The starting design is a 77-residue minibinder that lays one of its strands alongside a strand of its target, with a helix resting on a neighbouring loop. The target is the plant (Pentapetalae) protein RPABC3, a subunit shared by DNA-directed RNA polymerases I, II and III.

Target sequence: MPGLLFDDIFTVENLNPNGEKFDKVTRIAAQSEKHGILMHLDVNTEIYPMKEKEKFVMVLTPTLNWNETVGTGDDMQNEQKSLADKFEYIMHGLLYKISEDGSGSDVKVGVYASFGGLQMMLRVDPIHCTKFKVDQKLFLLIRKLP

Starting binder: MRELEEFRVDFRDKNGRTYQLEYSDGHFSFEGDGYSIFLKATREALRRFIRFLRRLFGDDPDIEEFVDVILEVFEDR

Here is the predicted structure of the unmutated complex.
Amino acid sequence: MPGLLFDDIFTVENLNPNGEKFDKVTRIAAQSEKHGILMHLDVNTEIYPMKEKEKFVMVLTPTLNWNETVGTGDDMQNEQKSLADKFEYIMHGLLYKISEDGSGSDVKVGVYASFGGLQMMLRVDPIHCTKFKVDQKLFLLIRKLP
Amino acid sequence: MRELEEFRVDFRDKNGRTYQLEYSDGHFSFEGDGYSIFLKATREALRRFIRFLRRLFGDDPDIEEFVDVILEVFEDR
């Protein structure tokens, strides 16, 4: 601890894929560069704009606090770092559902979270979701990449 | 006011719903009535966040107090 629940780099593929447009909230459809993970995520784009083709780091974590023990050059000091310092947009919410779909070697896991009514759905291979638990509170953190 | 580390306003809207608005650790935070958002406090974010707050609450004195304090912080930078 602290261990991240999930981290990856995503690219925005579509905005409001169901054709509805709200000037306050946008549902983004994004795909992971490394693992082909699919994510749908509601974002308060009134205060944090998102555009198609943007790349961003996304992190899921149970806590923003990160203890780090520094053992070089100094005495034993616990340095408490806030993960929030490295990110631009953060939501706090609840993982409320984990479901499996498919059979055999094509099993995928759907991970669902709500951040004050803003929804996340993450579709991943089982190997990438071993740390998730239903009813777990978590933070979702975003930083855009150039 | 040169180095504001944190500033928090608790307030109610006209329907009695309660909110917490804070500047802390280089972030704005806004919680209440389903909102739970933290936003890195850059100048660009400040403009959007102020517009957002004023759209929700109008000229509420608690909002304007928060805005005045934060604008002063950003003027010193």

The binder's fourth strand pairs backbone to backbone with the target, Phe38 with target Ile90 and Lys40 with target Glu88. Binder Ile37, Leu39, Arg48 and Phe52 gather around target Ile47, while binder Arg55 meets target Glu46 and binder His27 hydrogen-bonds to the backbone of target Ala84 and Phe87.

All structures and binding effects here come from computation, and none is measured. Each mutant is built on the best design so far, which we call the parent sequence.

## Glutamine at 55

If p.Arg55Gln were the only difference from the parent sequence, would predicted binding stay the same? No, it would decrease. Arg55, on the binder's first helix, forms a salt bridge with target Glu46 and lies against the similarly charged target Lys24. Neutral glutamine removes the repulsion but also the bridge, and the mutant cannot be placed reliably on the target. The attraction probably matters more than the repulsion.

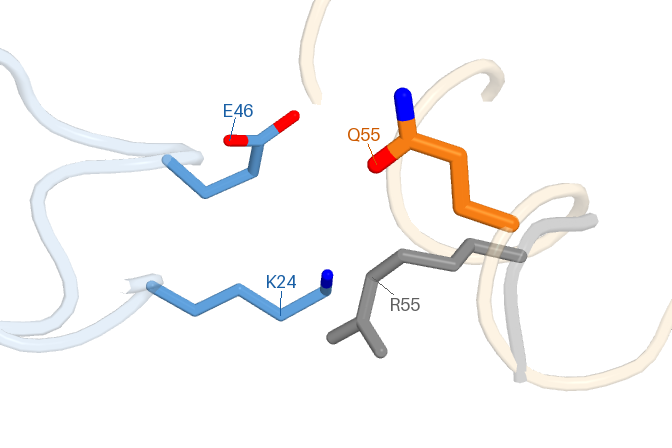
The p.Arg55Gln mutation beside target Lys24 and Glu46, with the old side chain gray, the new one orange and target residues blue. Only one of the repeated predictions is pictured each time, with dashes for its possible hydrogen bonds; some don't hold up in repeat predictions, and the text doesn't count them.

## Methionine at 48

Is p.Arg48Met good or bad for predicted binding? Bad. Arg48, on the same helix, rests against target Ile47 and Pro49, and so does methionine, so the contacts leave the drop unexplained. One possibility is that arginine's positive charge helps near the acidic target Glu46.

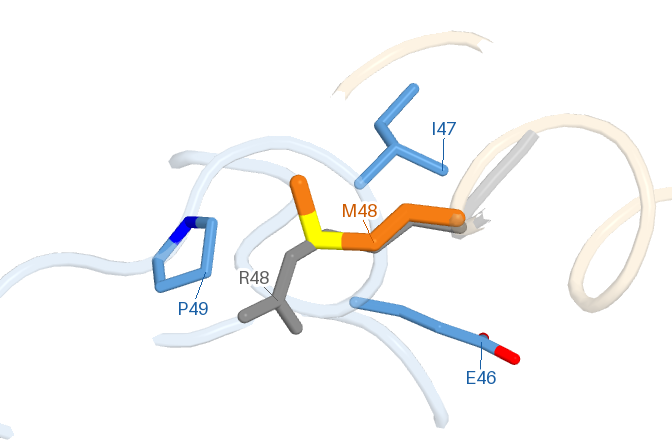
The p.Arg48Met mutation with target Glu46, Ile47 and Pro49.

## Leucine at 52

Where does the p.Phe52Leu mutant land in the predictions, relative to the parent sequence? Far below it. Phe52 extends from the helix to cover target Glu46 and Ile47, and with leucine no dependable binding position emerges. Leucine is hydrophobic too, but it may lack the broad, flat face needed to cover this loop.

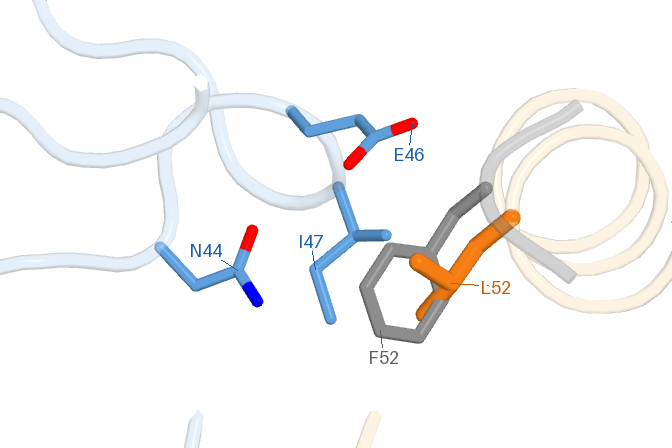
The p.Phe52Leu mutation with target Asn44, Glu46 and Ile47.

## Glutamine at 48

Would p.Arg48Gln on its own leave predicted binding unchanged? No, it would weaken it. Glutamine still touches target Pro49 but lets go of Ile47, and binder His27 loses its hydrogen bond to the backbone of target Phe87. With both a polar and a hydrophobic substitute falling short, arginine's reach or charge seems to count.

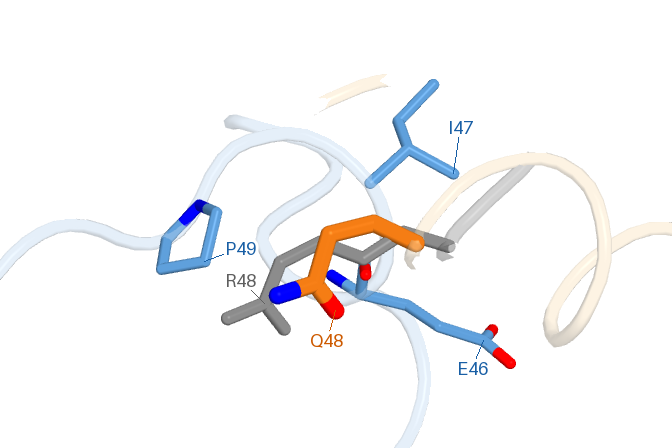
The p.Arg48Gln mutation with target Glu46, Ile47 and Pro49.

## Phenylalanine at 39

Does p.Leu39Phe help or hurt predicted binding? It hurts badly. Leu39 sits between the binder residues that pair with the target's strand, and its side chain leans on target Ile47. With phenylalanine, the modelled complex becomes uncertain. A rigid ring may fit this space poorly, which could disturb the strand pairing on either side.

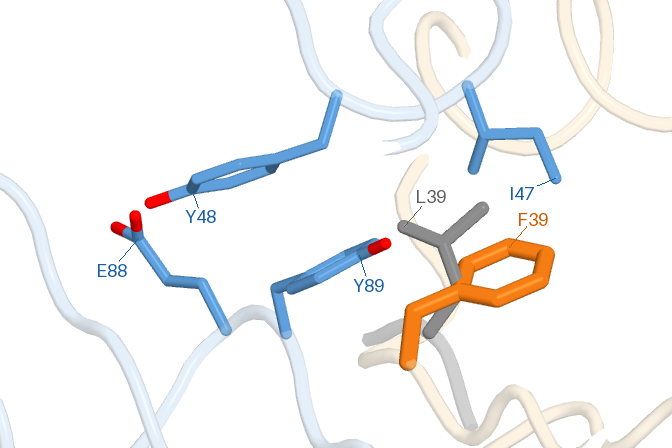
The p.Leu39Phe mutation with target Ile47, Tyr48, Glu88 and Tyr89.

## Isoleucine at 39, alanine at 52

Where is p.Leu39Ile/p.Phe52Ala predicted to rank against the parent sequence? Far lower. Both original residues touch target Ile47, and the mutant has no trustworthy placement. Isoleucine branches closer to the backbone than leucine, while alanine removes the aromatic ring altogether. Either could be responsible, although the earlier result for leucine at 52 makes losing the ring a likely contributor.

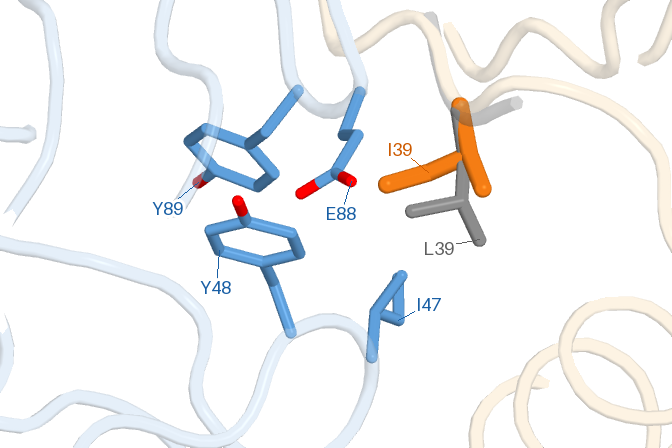
The p.Leu39Ile mutation with target Ile47, Tyr48, Glu88 and Tyr89.

## Arginine at 25

If p.Asp25Arg were the only change, would predicted binding hold steady? No, it would increase. Asp25, in a binder loop, only grazes target Asp85, another acid. Arginine reaches out to lie against target Trp66, though binder Ile37 loses touch with target Ile47. The gain plausibly comes from the longer side chain and from replacing a negative charge near an acidic residue. This mutant becomes the parent sequence.

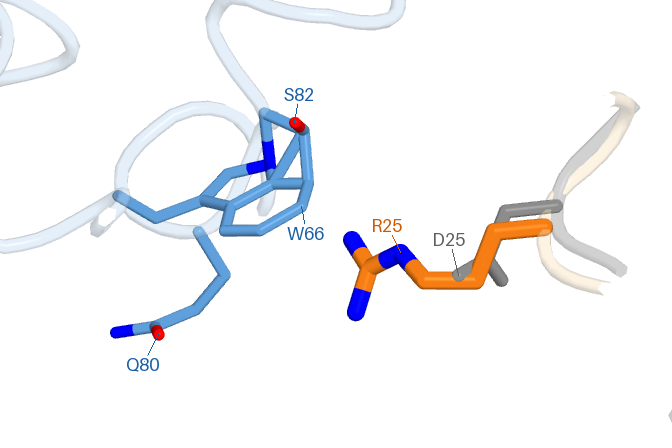
The p.Asp25Arg mutation with target Trp66, Gln80 and Ser82.

## Alanine at 36, methionine at 38

Good or bad for predicted binding: p.Ser36Ala/p.Phe38Met? Very good. Both positions lie on the pairing strand. Before and after, binder residue 36 meets target His92 and residue 38 meets target Ile90, through backbone hydrogen bonds as well as packing. Binder Arg25 leaves target Trp66 and now forms a salt bridge with target Asp85.

The unchanged strand contacts do not account for so large a gain. Less polar alanine and flexible methionine may let the strands settle together better, but neither can be credited separately. Both join Arg25 in the new parent sequence.

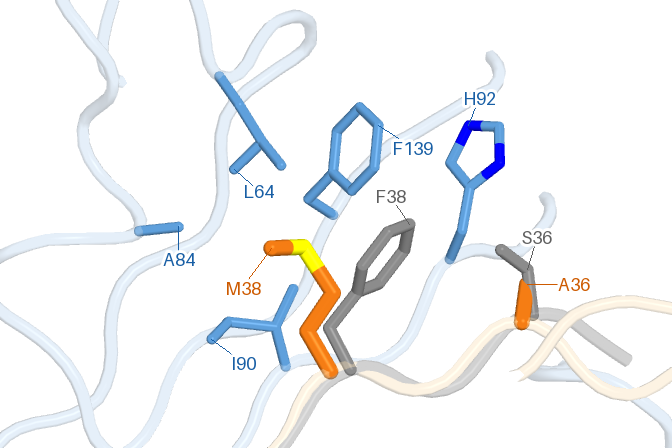
The p.Ser36Ala/p.Phe38Met mutations with target Leu64, Ala84, Ile90, His92 and Phe139.

## Aspartate at 4, lysine at 56

How does p.Leu4Asp/p.Leu56Lys compare with the parent sequence in predicted binding? It falls below. Neither binder position, 4 in a loop or 56 on the first helix, keeps contact with the target before or after, so the interface offers no explanation. Exchanging leucines for charged residues might instead unsettle the binder's own packing.

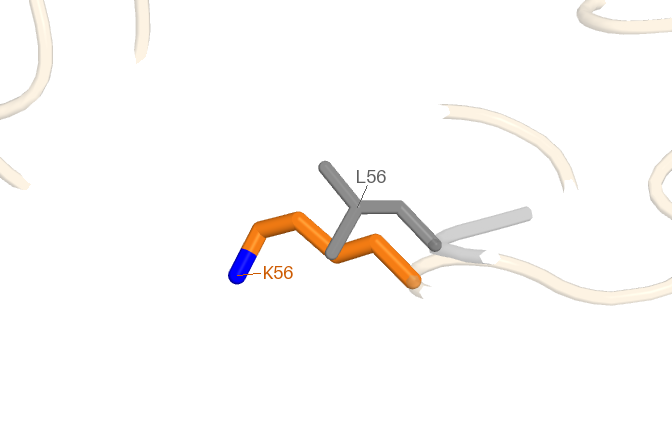
The p.Leu56Lys mutation, with no target residue near enough to draw.

## Methionine at 25, glutamate at 39

With p.Arg25Met/p.Leu39Glu as the only differences, would predicted binding stay the same? No, it would drop sharply, and the binder's position becomes uncertain. Methionine cannot replace Arg25's salt bridge to target Asp85. Glutamate brings a charge to where Leu39, in this parent sequence, nestles against target Ile47 and Tyr48. Both changes look costly, and this mutant cannot separate them.

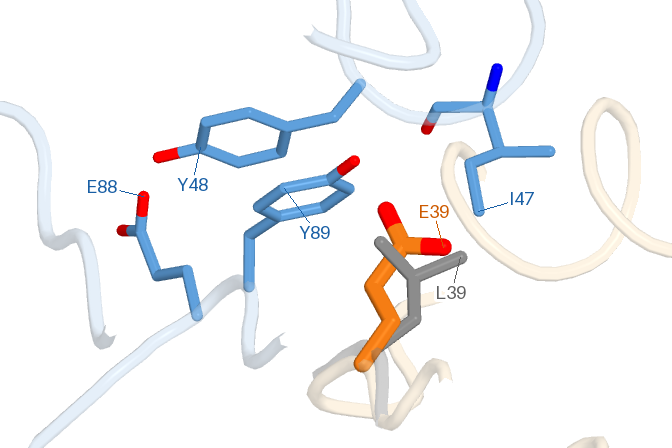
The p.Leu39Glu mutation with target Ile47, Tyr48, Glu88 and Tyr89.

## Lysine at 17

Is p.Arg17Lys good or bad for predicted binding? Neither. Position 17, on the binder's second strand, has no lasting contact with the target as arginine or as lysine. The swap also keeps the positive charge, so little difference makes sense. The parent sequence keeps Arg17.

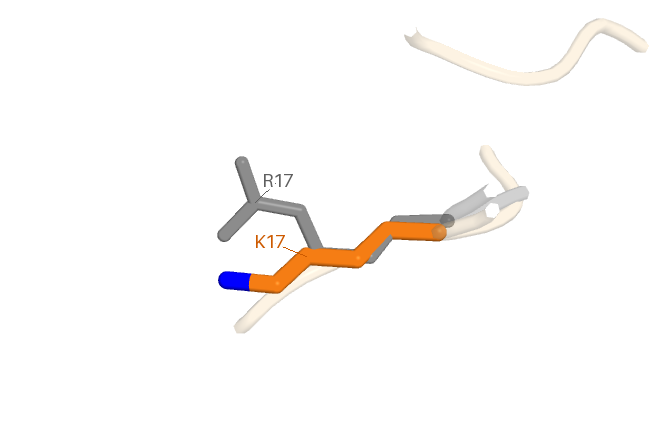
The p.Arg17Lys mutation, with no target residue in range.

## Phenylalanine at 27, tyrosine at 52

Where do the predictions put p.His27Phe/p.Phe52Tyr relative to the parent sequence? About on par. On the binder's third strand, His27 touches target Asp85 and hydrogen-bonds to the backbone of Ala84 and Phe87. Phenylalanine trades this for packing against target Trp66, Ala84 and Ile90. Binder Tyr52 still covers target Glu46 and Ile47, and adds a hydrogen bond to Asn44.

Elsewhere, binder Arg25 exchanges its salt bridge with target Asp85 for contact with Trp66, binder Tyr35 meets target Gly116, and binder Met38 reaches target Leu64. Gains and losses may roughly cancel, and neither mutation is carried forward.

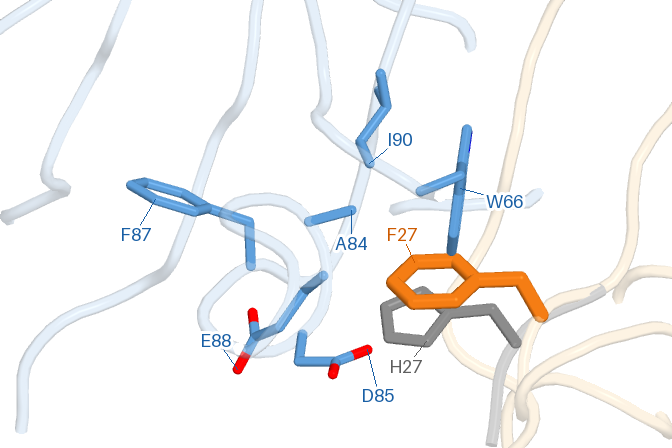
The p.His27Phe mutation with target Trp66, Ala84, Asp85, Phe87, Glu88 and Ile90.

## Aspartate at 4

If p.Leu4Asp stood alone, would predicted binding remain the same? Yes, roughly, and the parent sequence stays as it is. Neither side chain at this loop position engages the target. The earlier decline with p.Leu4Asp/p.Leu56Lys therefore points to lysine at 56, alone or in combination, perhaps because Leu56 supports the helix that carries Phe52 and Arg55.

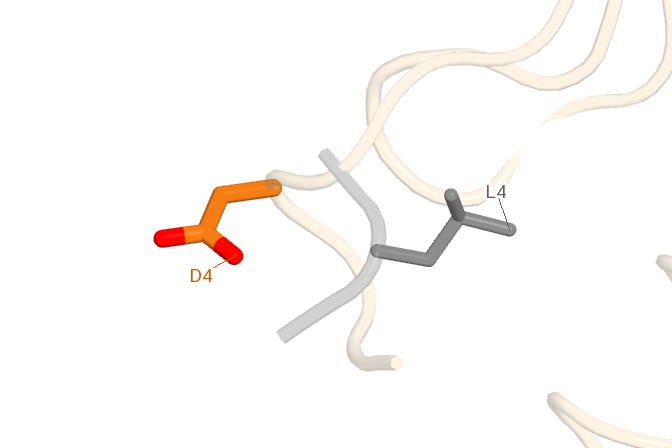
The p.Leu4Asp mutation, with the old binder overlaid on the new pose and no target residue close enough to show.

## Methionine at 39

Is p.Leu39Met a gain or a loss for predicted binding? A large loss. Methionine touches target Ile47 and Tyr48 just as leucine does, so the contacts give no reason for it. Taken with the phenylalanine result, this suggests that hydrophobicity is not enough here and that leucine's particular shape matters.

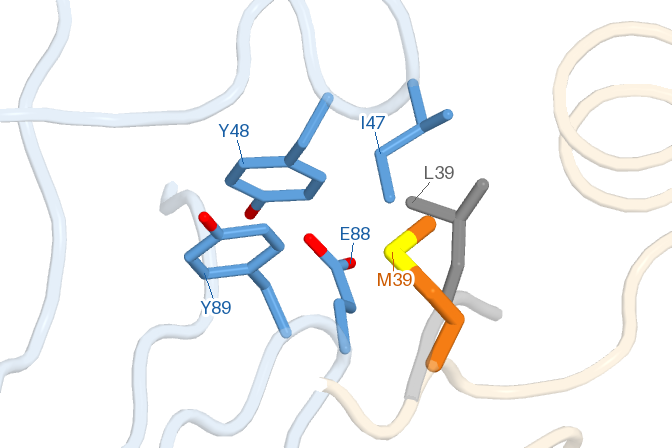
The p.Leu39Met mutation with target Ile47, Tyr48, Glu88 and Tyr89.

## Arginine at 3, tyrosine at 52

Where does p.Glu3Arg/p.Phe52Tyr land in predicted binding? Roughly level with the parent sequence, which is retained. Binder loop position 3 makes no steady target contact with either charge. Tyr52 preserves phenylalanine's packing on target Glu46 and Ile47, this time without the hydrogen bond to Asn44, and binder Tyr35 again meets target Gly116. Both tyrosine mutants are consistent with the ring being what counts at 52.

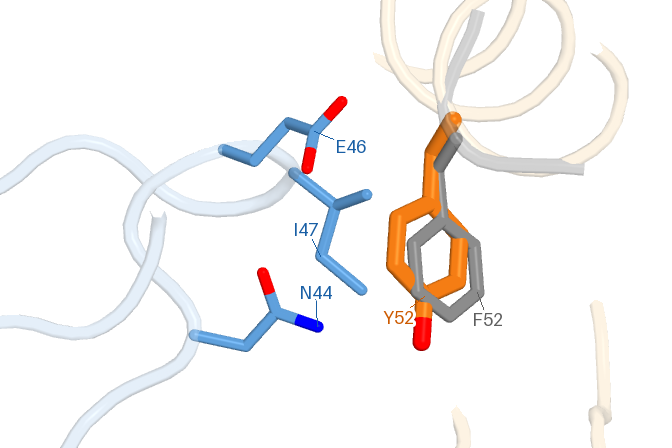
The p.Phe52Tyr mutation with target Asn44, Glu46 and Ile47.

## Tryptophan at 38, alanine at 55

If only p.Met38Trp/p.Arg55Ala differed from the parent sequence, would predicted binding be unchanged? No, it would fall steeply. Tryptophan keeps methionine's backbone pairing and packing with target Ile90, and also reaches His92 and Phe139. Alanine at 55 gives up the contact with target Lys24 and the salt bridge to Glu46. Losing that bridge is a likely factor, as it was with glutamine, but tryptophan's bulk could also be harmful despite its added contacts.

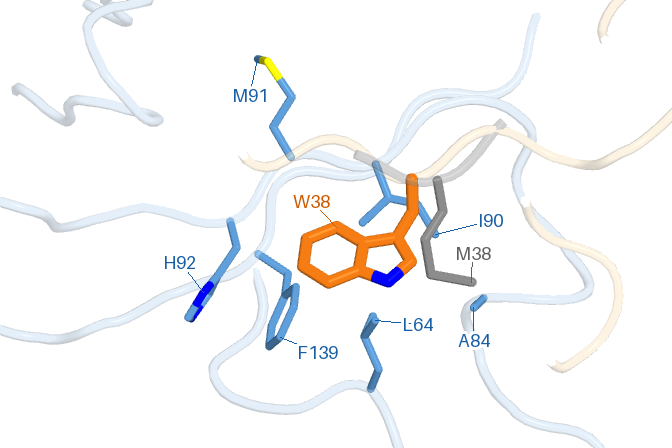
The p.Met38Trp mutation with target Leu64, Ala84, Ile90, Met91, His92 and Phe139.

## What the target wants

The best design carries p.Asp25Arg/p.Ser36Ala/p.Phe38Met. Its interface is modelled with confidence, and it is predicted to bind far better than the starting design.

Final binder: MRELEEFRVDFRDKNGRTYQLEYSRGHFSFEGDGYAIMLKATREALRRFIRFLRRLFGDDPDIEEFVDVILEVFEDR

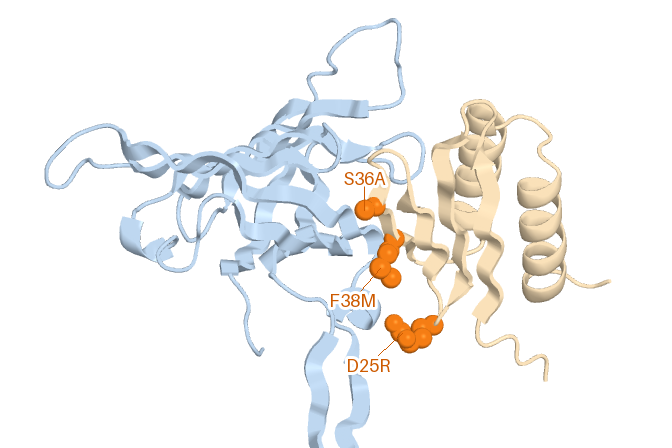
The final complex, with the target pale blue, the binder pale orange and the side chains that differ from the start as orange spheres.

The predictions favor a binder strand that pairs with target Glu88, Ile90 and His92 through Lys40, Met38 and Ala36, the last two supported only as a pair. Around target Ile47, which binder Ile37 also touches, they favor leucine specifically at 39, an aromatic ring at 52 and arginine at 48. They also favor arginines at binder positions 25 and 55, facing target Asp85 and Glu46. Binder His27 bonds to the target's backbone, although phenylalanine there is tolerated alongside Tyr52.

The changes to avoid, by these predictions, are replacing Leu39 even with another hydrophobic residue, shrinking the side chain at 52, neutralizing Arg48 or Arg55, and probably putting a charge at 56. Binder positions 3, 4 and 17 appear to offer little, and extra contacts alone are no guarantee of better predicted binding.